Scientist: Which surface of the target does this nanobody cover?

Colleague: One face of a helix and the neighboring loops of a DUF4160 domain-containing protein from Eubacteriales. Every structure and outcome here is computed, not measured in an assay.

Scientist: The target sequence is: MPKYYEFKVCGYYLYYTASCVIEAMHVHASDRKLTEAGSAKFFVKNDGDTTLEKQGSLTDREVRKIRAFIKEHYKEMYLKWVELADTGFYGEK

The starting nanobody is: QVQLQESGGGLVQPGGSLRLSCAASGSIIRNYVVGWYRQPPGKQREWVATIFTDGDTAYADSVKGRFAISRDNAKNTVYLQMNDLKPEDTAVYYCNAASDYENSWGQGTQVTVSS

Computed backbone of the complex, before any changes:
């Protein structure tokens, strides 16, 4: 599973899944290397704002910190995303 | 949907320059994150440069200092200025426009750098 960074953010790895080819840009957050269960999932818009699809076992505080990190770093994360995926940013319409 | 048409490719000697154009129609290019990608012969597509909606730019290490991406909103066009071209820059160059609702690709333009 591709990670955005080799380091953890707020104690969680930020990654995306192989199934992301059909989904818009997203970020999974998990404290384990590969777990899908209990992970949070965020969709990323083209201004770095996020939509929380699933909170998993993360606290509200952890969610807020991860959303702030994504807002600050989404341009770098997007450049990693486009190396592996053909889809773009998330839209709510 | 946005439609993208690349142009400006051609044959050029090492050290030469080209400017690629990515002309957009059907939508306003300023609303998209626009990237240039290239596919060298027999290789996978690779990222070259991106211009974000706020005008920030980013470049692959292999082209930093030689290539410049820019946007002309009045012409609804994104450019890739390529200077000091090298044989390894030979590829089909594609532009991509990504928004919250779509991810569109042009058809590509060939750049060949050869003595």
């Amino acid at each position: 599973m591709p990670k955005y960074y080799e380091f953890k953010v707020c104690g969680y790895y930020l990654y995306y899944t192989a199934s992301c080819v059909i989904e818009a840009m997203h970020v999974h957050a998990s404290d384990r290397k590969l777990t899908e269960a209990g992970s949070a999932k965020f969709f990323v818009k083209n201004d770095g704002d996020t939509t929380l699809e699933k909170q998993g076992s993360l606290t509200d505080r952890e969610v807020r910190k991860i959303r702030a990190f994504i807002k600050e770093h989404y341009k770098e994360m997007y450049l990693k995303w486009v190396e592996l995926a053909d889809t773009g940013f998330y839209g709510e319409k | 949907q946005v439609q993208l048409q690349e142009s400006g490719g051609g044959l050029v000697q090492p050290g030469g320059s080209l400017r690629l154009s990515c002309a957009a129609s059907g939508s306003i290019i300023r609303n998209y994150v626009v990237g240039w990608y290239r596919q060298p012969p027999g290789k996978q597509r690779e990222w070259v440069a991106t211009i974000f909606t706020d005008g920030d730019t980013a470049y692959a290490d292999s082209v930093k200092g030689r290539f410049a991406i820019s946007r002309d909103n009045a012409k609804n066009t994104v450019y890739l200025q390529m200077n000091d071209l090298k044989p390894e820059d030979t590829a089909v160059y594609y532009c991509n426009a990504a928004s919250d609702y779509e991810n569109s690709w042009g058809q590509g333009t060939q750049v060949t750098v050869s003595s």

Numbering runs sequentially along each chain, with no antibody scheme. What happens with F52L in CDR2 and A98L in CDR3?

Colleague: Predicted affinity falls steeply. In the starting binder, Phe52 rests against target Lys75 and Leu79, while Ala98 only grazes target Tyr78, Gly88 and Phe89. The mutant has no reliable pose, so contacts cannot show which swap is responsible. The start remains the running best.

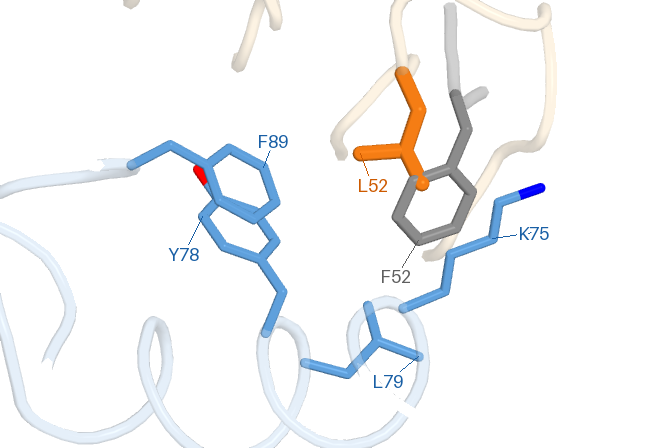
F52L, with the old side chain gray, the new one orange, and target Lys75, Tyr78, Leu79 and Phe89 blue. The close-ups each come from a single predicted structure, whose polar contacts are dashed; the text follows the consensus of the predictions, so the two can differ.

Scientist: And V33T in CDR1 with A98M?

Colleague: Predicted affinity rises sharply, and both swaps enter the running best. Where alanine hardly reached, binder Met98 packs against target Tyr78, Trp81, Val82, Gly88 and Phe89. Binder Thr33 keeps valine's contact with target Tyr78 but loses Phe89, and binder Arg45 moves its salt bridge from target Asp86 to Glu83. The long, flexible methionine plausibly fills a hydrophobic gap between helix and loop, though neither swap is tested alone.

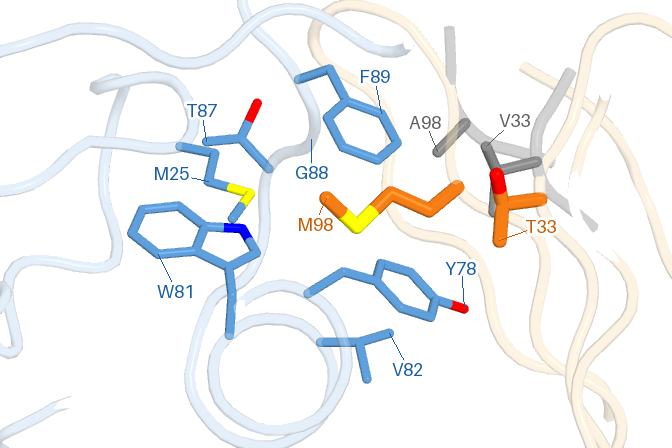
A98M and V33T beside target Tyr78, Trp81, Val82 and Phe89.

Scientist: What about S99Q and N103D, both in CDR3?

Colleague: The pair is computed to be strongly unfavorable. Binder Ser99 has a backbone hydrogen bond with target Phe89, which glutamine merely brushes. Binder Asn103 bonds to the backbone of target Val82 and Ala85, whereas aspartate finds no lasting contact, and the pose moves. Aspartate's side chain cannot donate hydrogen bonds to carbonyls, which may contribute.

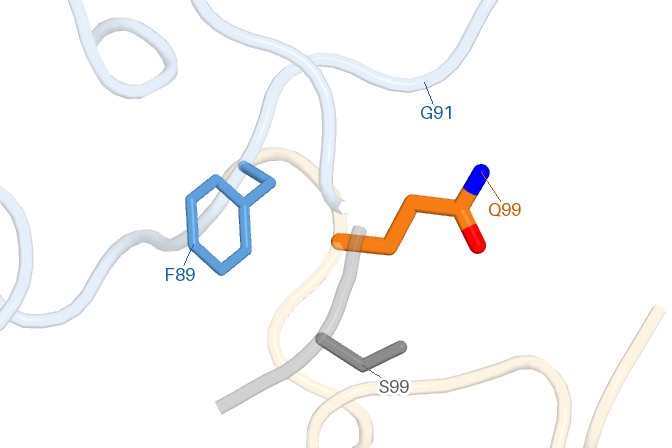
S99Q near target Phe89 and Gly91.

Scientist: How do G35K in CDR1 and D56S in CDR2 fare?

Colleague: Predicted affinity falls far below the running best. Binder Gly35 lightly touches target Tyr78, and binder Asp56 forms a salt bridge with target Lys75. The mutant cannot be placed with confidence, so crowding by the new lysine and loss of the charge pair are only possibilities.

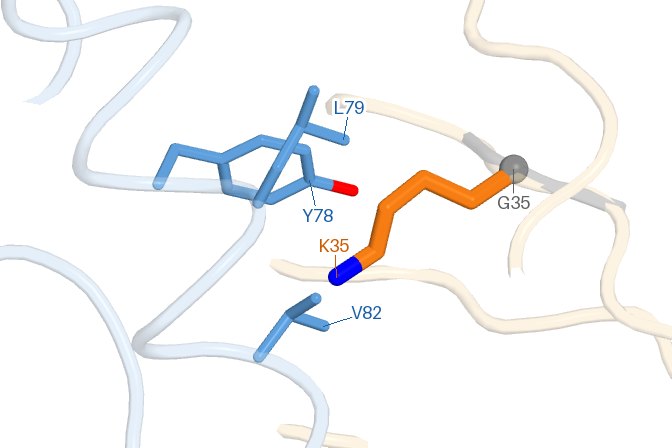
G35K laid onto the earlier pose, with target Tyr78, Leu79 and Val82.

Scientist: What of T33S with N96T, at the base of CDR3?

Colleague: These are computed to be very unfavorable. Binder residue 33 trades target Tyr78 for Phe89, and residue 96 loses its faint touch on target Tyr78 and Val82. The binder repositions, taking its Met98 off target Trp81. The contacts don't reveal why such modest swaps move it.

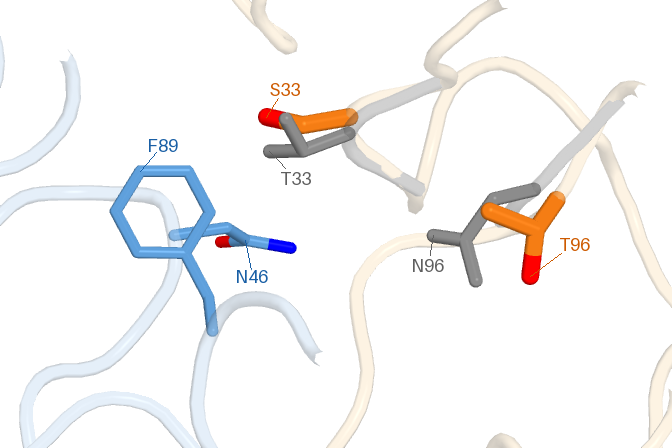
T33S and N96T with target Asn46 and Phe89, the old binder laid onto the new pose.

Scientist: And F52M with D54E, both in CDR2?

Colleague: There is a large fall in predicted affinity. Binder Phe52 lies against target Lys75 and Tyr78, and binder Asp54 pairs with that lysine. The swaps preserve hydrophobicity and charge, so shape or reach may matter, but there is no dependable pose to check.

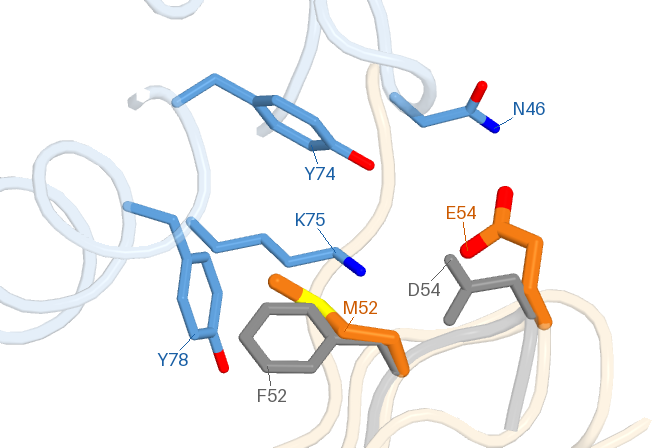
F52M and D54E laid onto the earlier pose, with target Tyr74, Lys75 and Tyr78.

Scientist: What follows from G35V with Y101G in CDR3?

Colleague: Predicted affinity falls heavily. Binder Tyr101 packs against target Ala24, Tyr90 and Gly91 and hydrogen-bonds to Thr87, Phe89 and Gly91. Glycine only skims target Gly91 and Glu92, and the pose changes. Losing the ring and loosening the backbone could both hurt. Binder Val35, like the glycine before it, scarcely meets target Tyr78, but may share the blame.

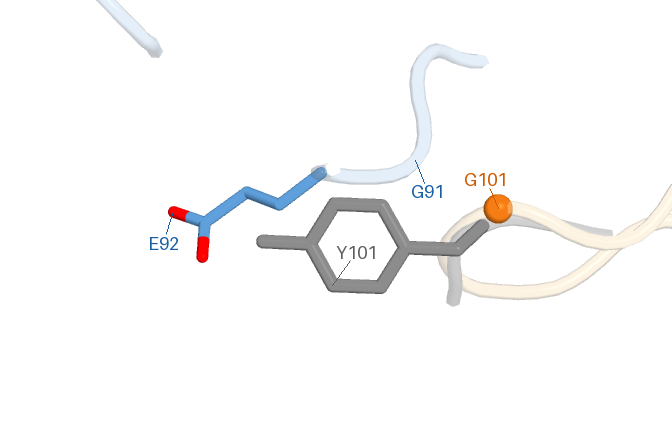
Y101G with target Gly91 and Glu92, the old binder laid onto the new pose.

Scientist: How about F52T and Y101H?

Colleague: That mutant is computed to be highly unfavorable. It shrinks both the binder side chain against target Lys75 and Tyr78 and the one against target Tyr90 and Gly91. Smaller, more polar replacements may cover these patches poorly, though no trustworthy pose emerges.

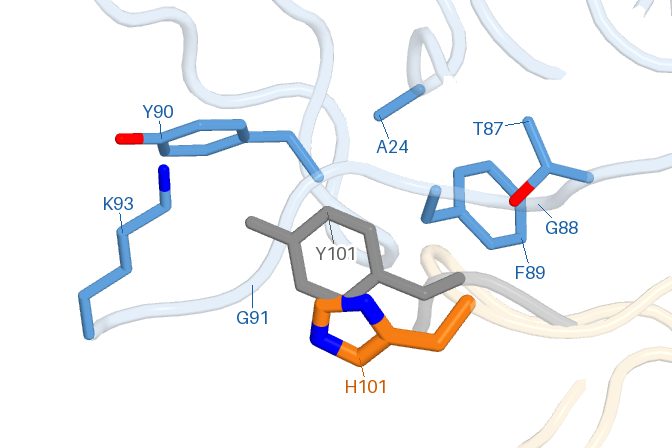
Y101H laid onto the earlier pose, with target Ala24, Phe89, Tyr90 and Gly91.

Scientist: And F52L with N103S?

Colleague: Predicted affinity falls a long way. Leucine lacks the flat ring that meets target Lys75 and Tyr78, and serine may be too short for asparagine's bonds to the target backbone at Val82 and Ala85. Both ideas are inferences, since the mutant's placement is uncertain.

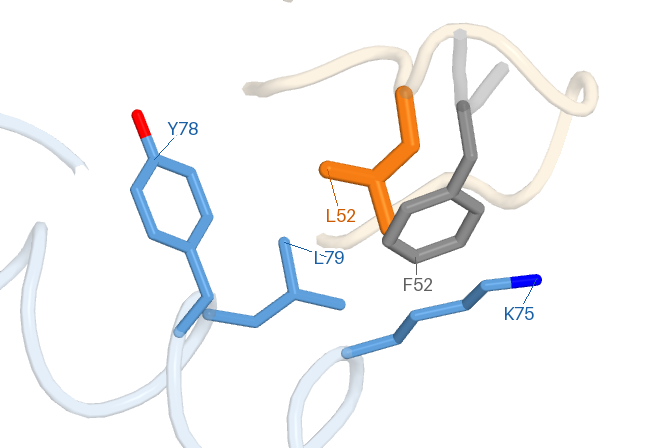
F52L beside target Lys75, Tyr78 and Leu79.

Scientist: What do D56S and the CDR3 swap D100E do?

Colleague: Together they are computed to be strongly unfavorable. Binder Ser56 makes a hydrogen bond to target Lys75 in place of the salt bridge. Binder Glu100 keeps aspartate's contact with target Gly91 and adds Tyr90, but the framework lets go of target Glu83. Weaker charge pairing may outweigh the added packing.

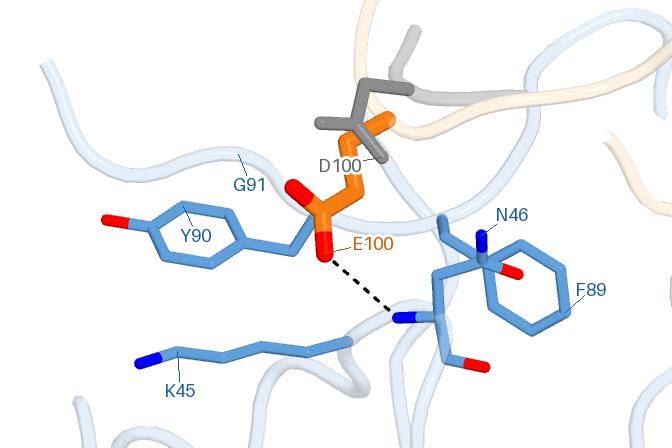
D100E near target Asn46, Phe89, Tyr90 and Gly91.

Scientist: Suppose F52L comes with Y101F?

Colleague: Predicted affinity falls sharply. Binder position 101 loses only its hydroxyl beside the target loop, while position 52 loses its ring against the helix, and no convincing pose results. Every mutant carrying F52L so far fares this way, which casts suspicion on leucine without isolating it.

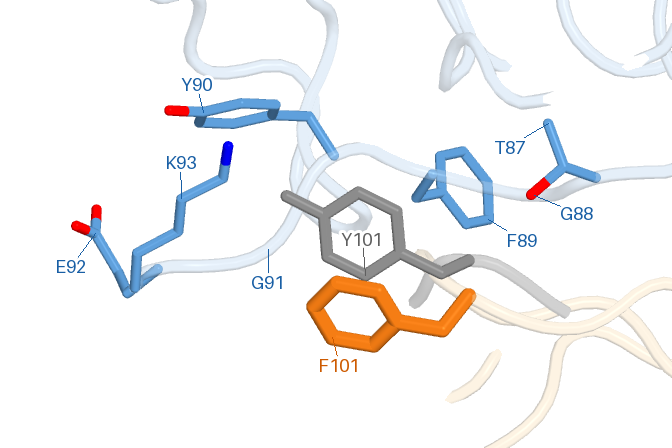
Y101F laid onto the earlier pose, with target Thr87, Phe89, Tyr90 and Gly91.

Scientist: What about the adjacent swaps M98F and S99P?

Colleague: Predicted affinity rises, and both join Thr33 in the running best. The binder settles differently. Its Phe98 gives up methionine's helix contacts, lies along target Thr87, Gly88 and Phe89, and makes a backbone hydrogen bond to target Asn46. Binder Pro99 exchanges serine's backbone bond with target Phe89 for packing against Tyr90 and Gly91, and binder Arg45 returns to target Asp86. Proline may stiffen CDR3 in a shape that suits this loop, but the credit belongs to the pair.

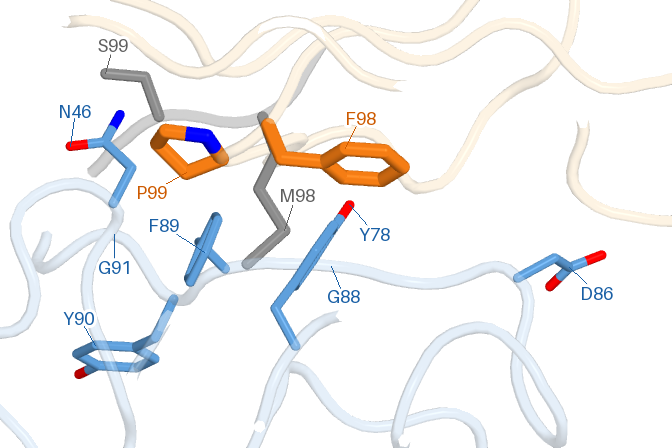
M98F and S99P with target Asn46, Gly88, Phe89, Tyr90 and Gly91, the old binder laid onto the new pose.

Scientist: From there, how do P99S and Y101S fare?

Colleague: They are computed to be very unfavorable. Binder Ser99 loses proline's packing and just grazes target Phe89. Binder Tyr101, now lying against target Gly91 and Lys93 and bonding to the Glu92 backbone, becomes a serine with only glancing contacts. Small polar side chains probably leave this loop poorly covered.

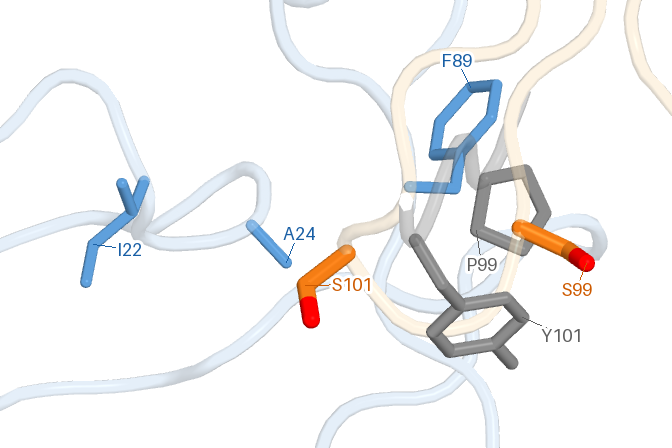
Y101S and P99S with target Ile22, Ala24 and Phe89, the old binder laid onto the new pose.

Scientist: And F98A with D100S?

Colleague: Predicted affinity falls, though less drastically. Binder Ala98 still meets target Gly88 and Phe89 but loses Thr87 and the bond to Asn46. Binder residue 100 goes from brushing target Phe89 to no stable contact. The missing ring seems the likelier cause, although a charge disappears too.

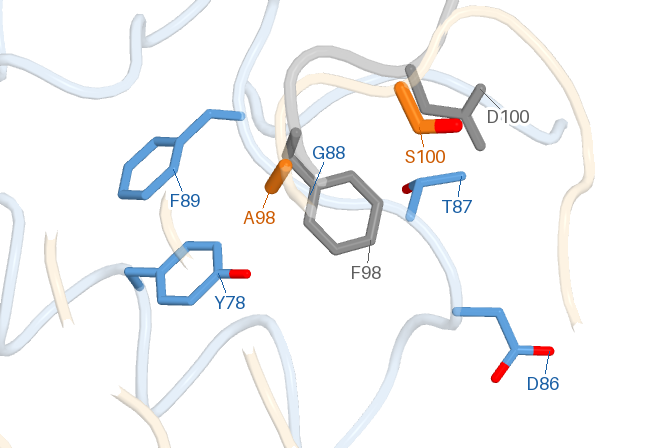
F98A and D100S beside target Thr87, Gly88 and Phe89.

Scientist: What happens with I29L in CDR1 and P99N?

Colleague: A steep fall in predicted affinity follows. Neither side chain at binder position 29 holds a target contact. Binder Asn99 leaves target Tyr90 and Gly91 and hardly reaches Asn46. As the pose moves, binder Phe98 loses target Phe89 and the salt bridge to target Asp86 breaks, consistent with proline supporting this arrangement.

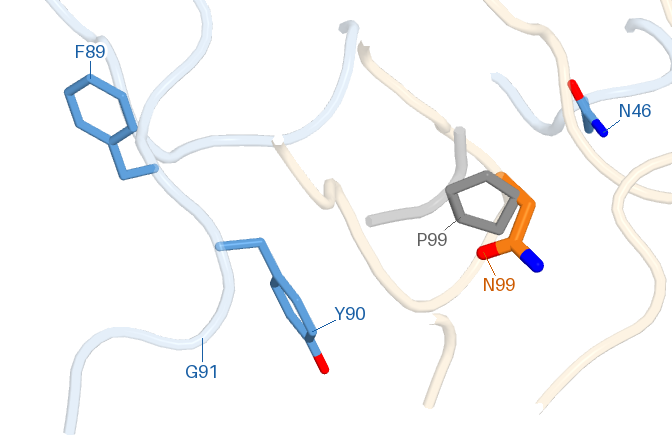
P99N near target Asn46, Phe89, Tyr90 and Gly91.

Scientist: How about N31K in CDR1 with Y101F?

Colleague: Predicted affinity is essentially unchanged, and neither swap is kept. Binder residue 31 bonds to target Asn46 through its backbone, which lysine also supplies. Binder Phe101 loses the hydrogen bond to target Glu92 but packs against Gly91, Glu92 and Lys93. In this pose, the hydroxyl appears dispensable.

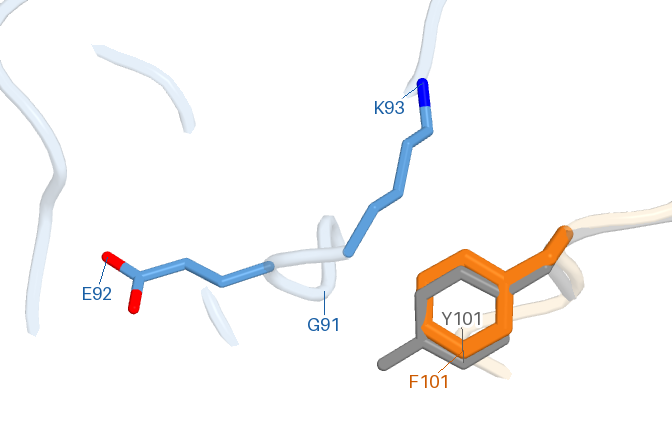
Y101F beside target Gly91, Glu92 and Lys93.

Scientist: And T33S with F52M?

Colleague: The combination is computed to be about neutral, so the running best stands. Binder Ser33 keeps target Phe89 but loses Tyr78, while binder Met52 preserves phenylalanine's contacts with target Lys75, Tyr78 and Phe89. Each swap also appears in a much poorer earlier mutant, so tolerance may depend on the pose or the accompanying swap.

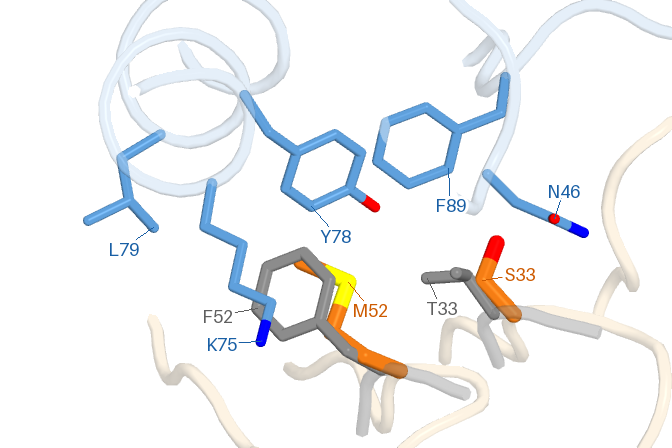
F52M and T33S with target Lys75, Tyr78 and Phe89.

Scientist: What of A58L in CDR2 with P99V?

Colleague: Predicted affinity falls greatly. Binder Ala58 sits against target Leu79, which the larger leucine only skims. Binder Val99 loses proline's packing against target Tyr90 and Gly91, and binder Thr33 and Phe52 come off target Tyr78. Leucine may fit poorly, and valine, although hydrophobic, lacks proline's backbone constraint.

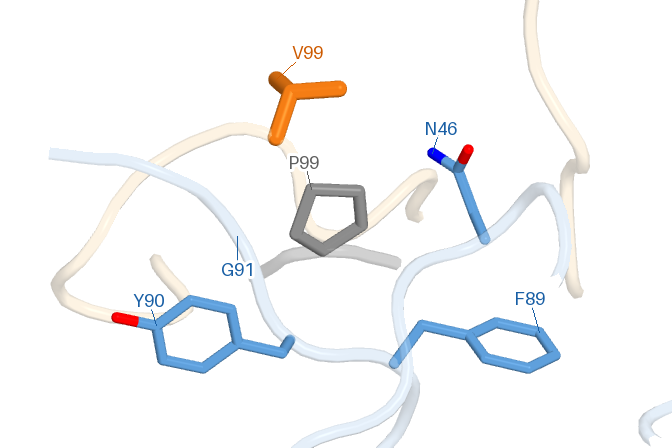
P99V near target Asn46, Phe89, Tyr90 and Gly91.

Scientist: Which design is best overall?

Colleague: The one carrying V33T, A98F and S99P relative to the start. Its predicted affinity is far higher, and its interface is modelled with confidence.

Its sequence is: QVQLQESGGGLVQPGGSLRLSCAASGSIIRNYTVGWYRQPPGKQREWVATIFTDGDTAYADSVKGRFAISRDNAKNTVYLQMNDLKPEDTAVYYCNAFPDYENSWGQGTQVTVSS

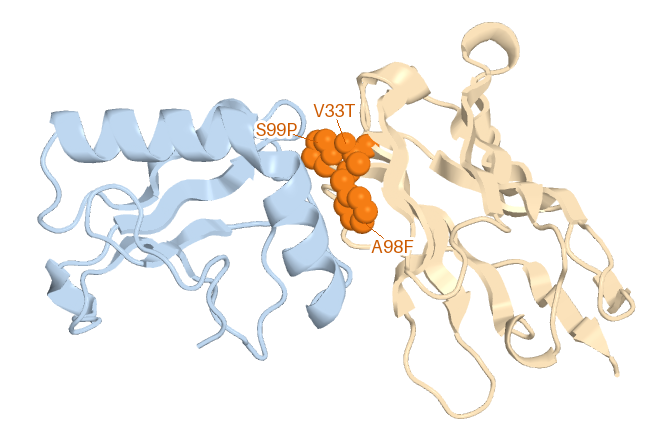
The whole final complex, with the target pale blue, the binder pale orange, and the side chains changed by V33T, A98F and S99P as orange spheres.

Scientist: So what does this target want from a binder?

Colleague: Along the helix, the predictions favor close packing flanked by charge pairs. Binder Thr33, Thr50 and Phe52 gather around target Tyr78, while binder Trp47 and Ala58 cover target Leu79. Binder Asp54 and Asp56 pair with target Lys75, and binder Arg45 with target Asp86 just beyond the helix. Along the target loop from Thr87 to Lys93, they favor a large hydrophobic side chain at binder position 98, proline at 99 alongside Phe98, and an aromatic ring at 101. In that setting, the binder tolerates Lys31 with Phe101, or Ser33 with Met52.

The predictions disfavor binders with leucine or threonine at 52, added bulk at 35 or 58, serine at 56, a tiny residue at 101, or a replacement for Pro99. Asn103 also looks worth keeping. Since the swaps all come in pairs, each warning about a single position remains an inference.